The target is an archaeal PRC-barrel domain-containing protein.

Target sequence: MVQDELSPGAESELYELVIPGQLVGKVVVDSAARMVGIIRSIRLSLPPLRVELIIKGLEVEFPVDVSNVLAVGSVVQLKNVAREAETVELRDVQRLRKELIEEIRQIIGKSP

Starting minibinder sequence: SPEKERLIREAQDLAEQILNATLKDNPKRAAILTKMVKPALARIFAGWTAGQVKAFVDNFRGQLRRLLQ

All structures and effects on binding described here are computed, not measured.

Q: Binder Leu19, in helix 1, rests against target Val51. What does L19I do?

A: It is predicted to be deleterious, so the starting design remains the parent. The variant cannot be placed on the target with confidence. Isoleucine keeps leucine's size but branches nearer the backbone, so shape may matter in this parent, though no contacts confirm it.

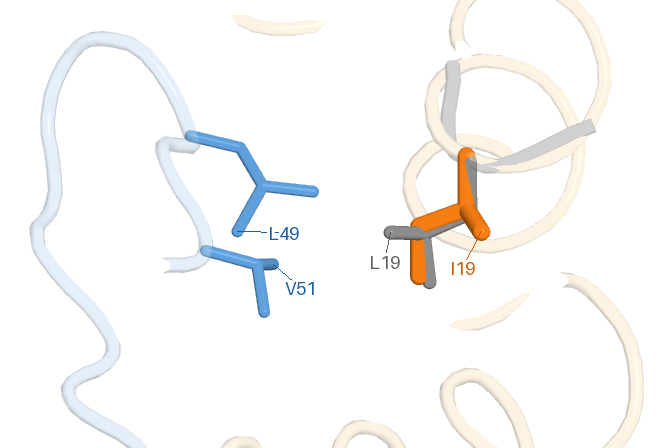
L19I near target Leu49 and Val51, with the old side chain in gray, the new one in orange and target residues in blue. Only one of the repeated predictions is pictured each time, with dashes for its possible hydrogen bonds; the description keeps to bonds found in a majority of the models.

Q: The neighboring binder residue, Ile18, contacts target Leu49. How does I18M fare?

A: Predicted binding is reduced, and Ile18 stays. No reliable bound structure emerges. Methionine is longer and more flexible than isoleucine, and may offer target Leu49 a less settled surface.

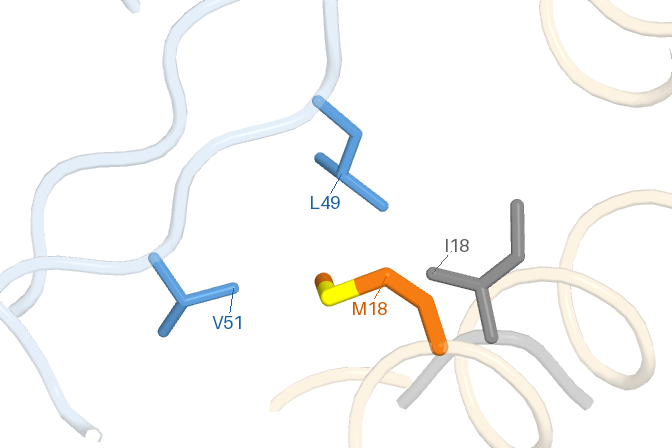
I18M with target Leu49 and Val51.

Q: In binder helix 2, Ile44 touches Ala10 on a target strand. What follows from I44L?

A: The variant is predicted to bind more weakly and is set aside. Its position on the target is uncertain. Since the volume is unchanged, moving the side chain's branch point is a possible cause.

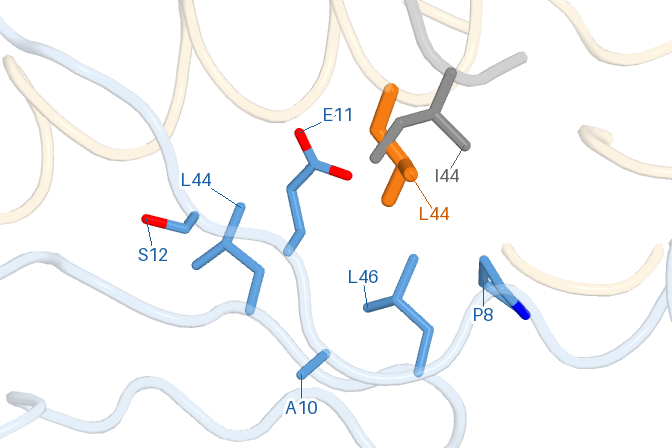
I44L among target Ala10, Ser12, Leu44 and Leu46.

Q: What about I44V, which shortens the same side chain facing target Ala10?

A: This edit is expected to reduce affinity, so Ile44 is retained. There are no trustworthy new contacts to inspect. Valine keeps isoleucine's branching and leucine keeps its volume, which suggests that this parent depends on both features.

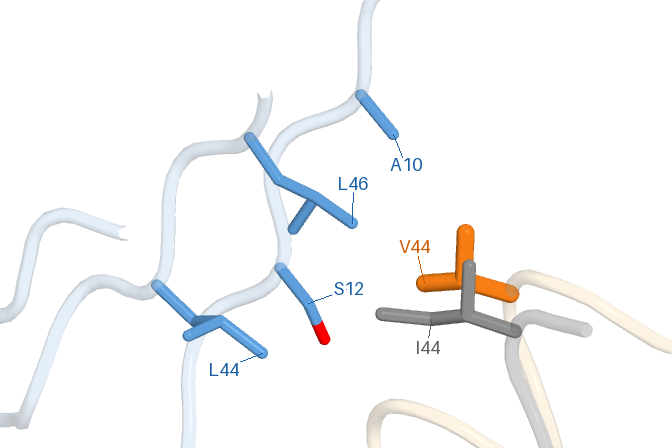
I44V with target Ala10, Ser12, Leu44 and Leu46.

Q: Binder Ala40, a turn earlier in helix 2, lies against target Leu14. What is the effect of A40F?

A: It is predicted to be deleterious, and the parent is unchanged. The modelled complex is too uncertain to show why, but a phenyl ring may not fit where a methyl group lets the helix approach closely.

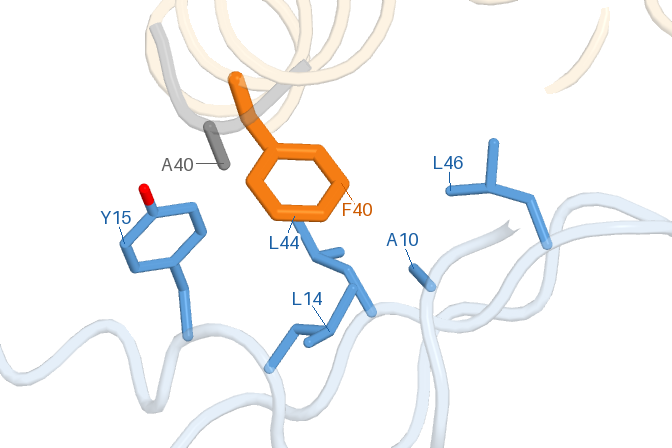
A40F near target Leu14, Tyr15 and Leu44.

Q: Binder Gln63, in helix 3, contacts target Pro48 and Leu49 and hydrogen bonds to the backbone of Leu49. How does Q63F compare?

A: Predicted binding is reduced, and the edit is dropped. No dependable binding mode is found. Phenylalanine's side chain cannot replace the amide's hydrogen bond, which may account for the loss.

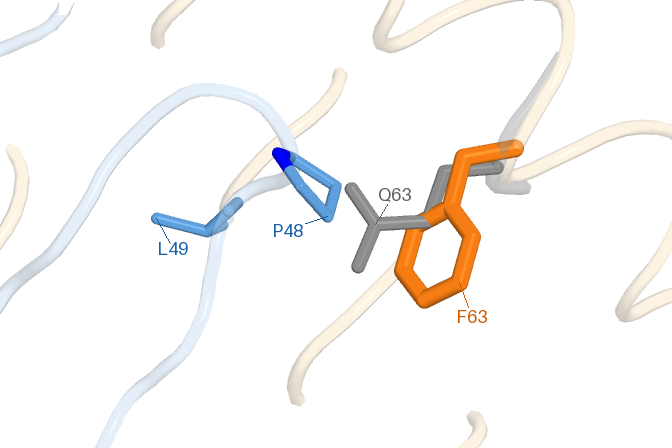
Q63F, laid onto the parent's pose, beside target Pro48 and Leu49.

Q: Binder Leu41, in helix 2, meets target Leu46. What happens with L41F?

A: The variant is predicted to bind more weakly, so Leu41 stays. Its contacts cannot be assigned reliably. The ring is still hydrophobic, but its greater width and rigidity could disturb nearby packing.

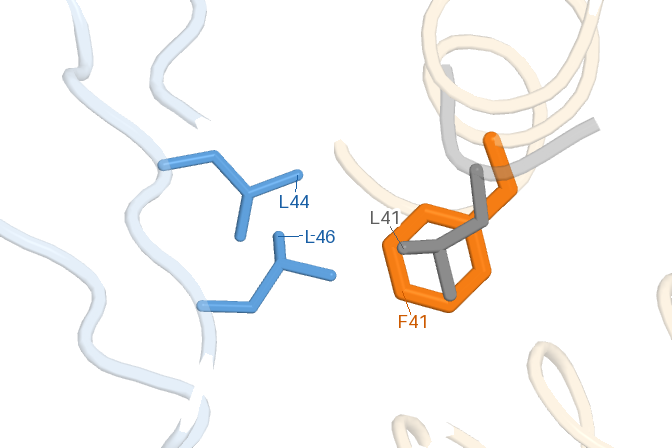
L41F with target Leu44 and Leu46.

Q: What does Q63W do in place of the glutamine that touches target Pro48 and bonds to the Leu49 backbone?

A: It is expected to reduce affinity and is not kept. The bound arrangement is unresolved. Tryptophan has a hydrogen bond donor, but one fixed in a bulky ring may not reach the spot that glutamine's amide does.

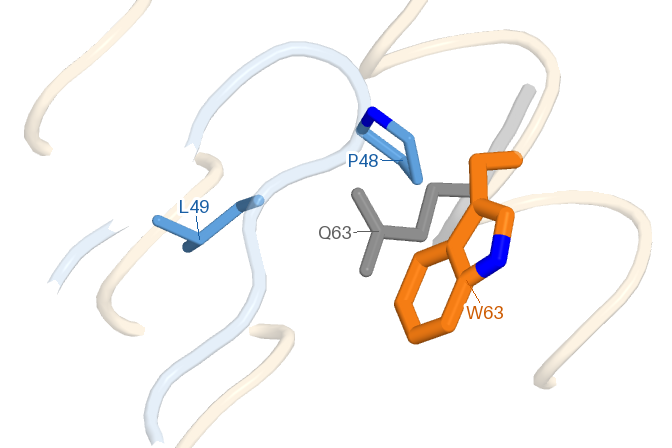
Q63W, superimposed on the parent's pose, with target Pro48 and Leu49.

Q: And Q63M, at that same contact with target Pro48 and Leu49?

A: This is predicted to be deleterious, again without a convincing docked structure, and Gln63 remains. Methionine is flexible and close to glutamine in size, so bulk alone is an unlikely explanation. The missing amide is what all three replacements share.

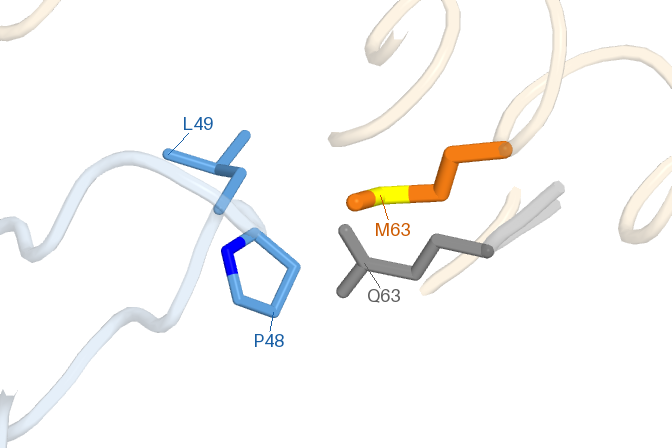
Q63M next to target Pro48 and Leu49.

Q: L19E swaps the binder leucine beside target Val51 for an acidic residue. What is the result?

A: Predicted binding is reduced, and the starting design is still the parent. The variant has no well-defined placement. A carboxylate may be costly to shield from water next to a nonpolar valine.

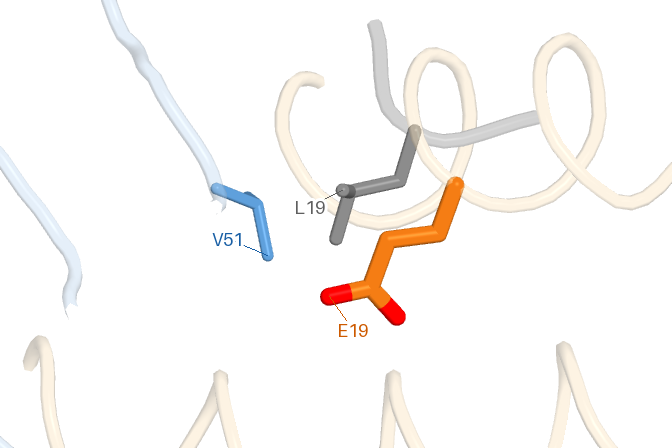
L19E with target Val51.

Q: Binder Phe56, in helix 3, lies against target Pro8, Leu46 and Pro47. What does F56I do?

A: The variant is predicted to bind much more tightly and becomes the parent. Ile56 keeps the contacts with target Leu46 and Pro47 but not with Pro8. Elsewhere, binder Arg29 gains a hydrogen bond to the backbone of target Val69, binder Ile32 reaches target Leu23, and binder Trp48 meets target Gly9. Binder Leu41 and Phe45 both lose contact with target Leu46. Such widespread changes suggest that the smaller side chain lets the whole binder settle differently on the target.

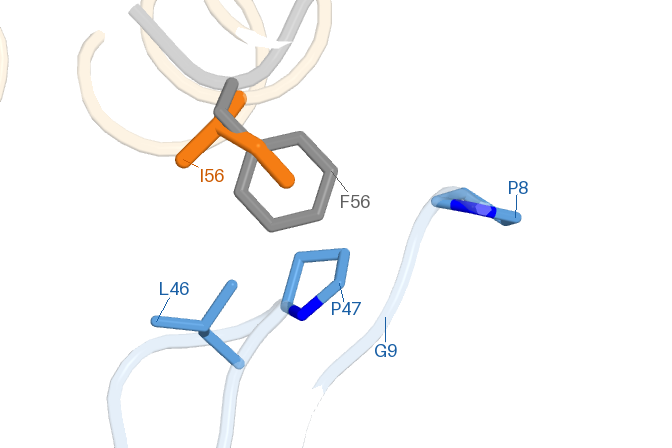
F56I among target Pro8, Gly9, Leu46 and Pro47.

Q: Binder Arg29, in helix 2, touches target Val69 and Val72 and hydrogen bonds to the Val69 backbone. How does R29L fare?

A: It is expected to enhance affinity, and F56I/R29L becomes the parent. Leu29 keeps both valine contacts and adds target Leu23, while Asn26, in a binder loop, now bonds to the backbone of target Val69. Leucine probably suits this nonpolar patch better than a charged group does, especially with another residue supplying the hydrogen bond.

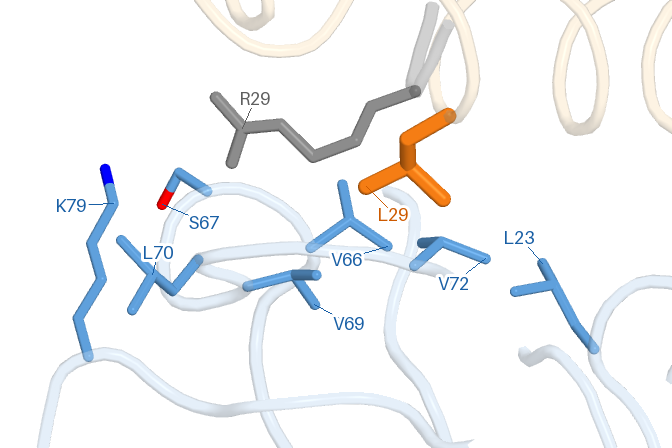
R29L with target Leu23, Val66, Val69 and Val72.

Q: Trp48, in a binder loop, covers target Pro8 and Gly9. What changes with W48Y?

A: Predicted binding is essentially unchanged, so Trp48 stays. Tyr48 still rests on target Pro8 and hydrogen bonds to its backbone, but loses the Gly9 contact. The new bond may roughly offset the smaller ring surface.

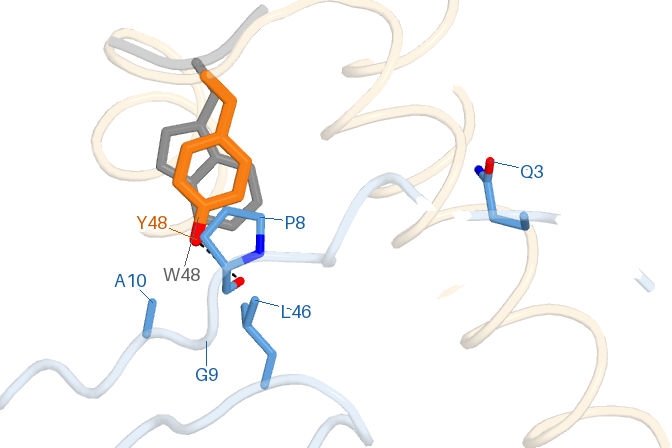
W48Y near target Pro8, Gly9 and Ala10.

Q: Binder Asn59, in helix 3, sits against target Pro47. Does N59E make a difference?

A: It is predicted to be neutral and is not carried forward. Glu59 keeps the proline contact, suggesting that this site tolerates a charge. Binder Met36, Trp48 and Ile56 gain contacts with target Glu16, Ala10 and Pro8, respectively, yet these bring no clear predicted benefit.

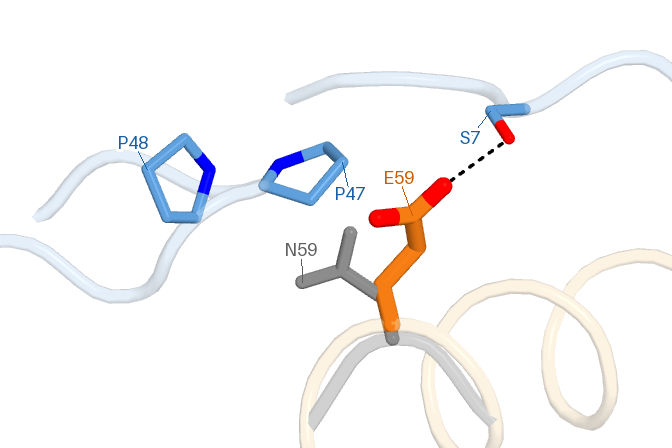
N59E with target Ser7, Pro47 and Pro48.

Q: In the present parent, binder Leu19 only grazes target Val51. What does L19I do in this setting?

A: Predicted binding is about the same, and Leu19 is retained. Ile19 just brushes target Leu49. The same edit is predicted to be deleterious in the starting design, where Leu19 makes fuller contact, so its effect seems to depend on the surrounding interface.

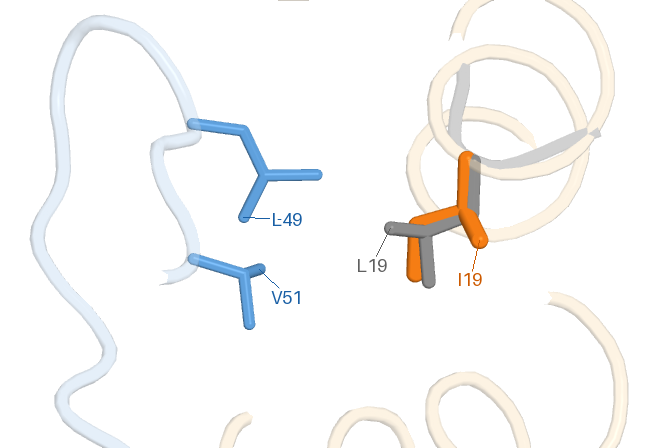
L19I in the F56I/R29L background, with target Leu49 and Val51.

Q: Binder Gln52, in helix 3, contacts target Pro8. What is the effect of Q52L?

A: The edit is predicted to be neutral, leaving the parent as it is. Leu52 touches the same proline, and binder Trp48 picks up target Ala10. Glutamine's methylene groups may already provide most of the useful packing here.

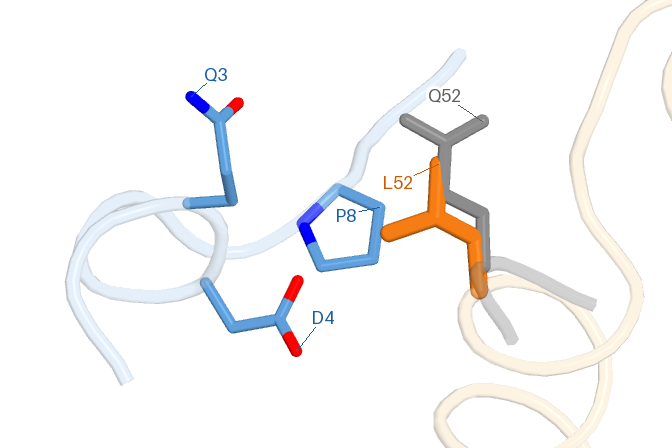
Q52L beside target Gln3, Asp4 and Pro8.

Q: Binder Ala55, also in helix 3, makes only glancing contact with target Pro8. How does A55Y compare?

A: Predicted binding is effectively unchanged, and Ala55 stays. Tyr55 extends over target Ser7 and Pro8. The contacts do not explain why the added surface brings no clear gain.

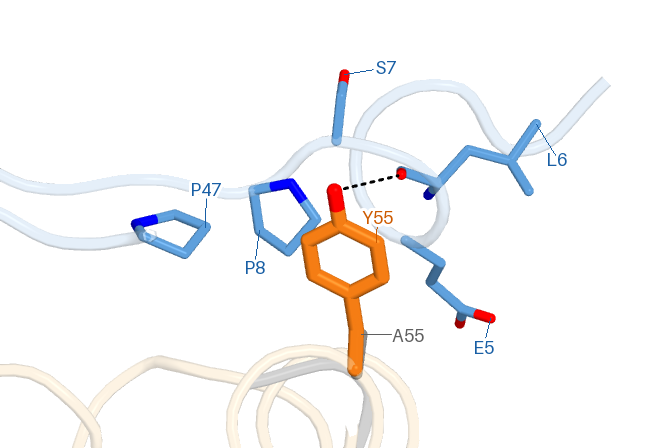
A55Y with target Ser7, Pro8 and Pro47.

Q: Which design is best overall?

A: F56I/R29L, which is predicted to bind far more tightly than the starting design and has a confidently modelled interface.

Final sequence: SPEKERLIREAQDLAEQILNATLKDNPKLAAILTKMVKPALARIFAGWTAGQVKAIVDNFRGQLRRLLQ

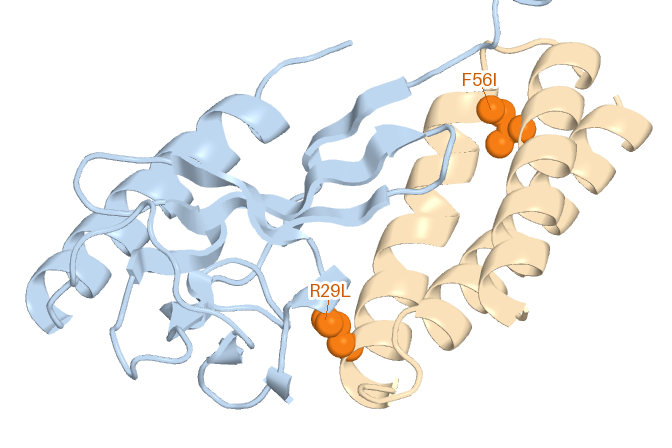
The final complex, with the target in pale blue, the binder in pale orange and the side chains changed by F56I/R29L as orange spheres.

Q: What does this target want from a binder?

A: The predictions favor a largely hydrophobic face with side chains sized to fit. Isoleucine is strongly preferred to phenylalanine at binder position 56, against target Leu46 and Pro47, and leucine is preferred to arginine at position 29, against target Leu23, Val69 and Val72. Binder Ile32, Leu33, Met36 and Val37 continue this surface along helix 2, followed by small Ala40 at target Leu14 and Ile44 at target Ala10. Binder Ile18 and Phe60 both meet target Leu49.

The modelled hydrogen bonds go to the target's backbone, from binder Asn26, Lys28 and Gln63 to target Val69, Val72 and Leu49, respectively. Binder positions 48, 52, 55 and 59 accept the replacements tried without clear benefit.

At least in the starting background, the predictions argue against losing the amide at binder position 63, putting phenylalanine at 40 or 41, reshaping Ile18 or Ile44, and placing a negative charge at 19.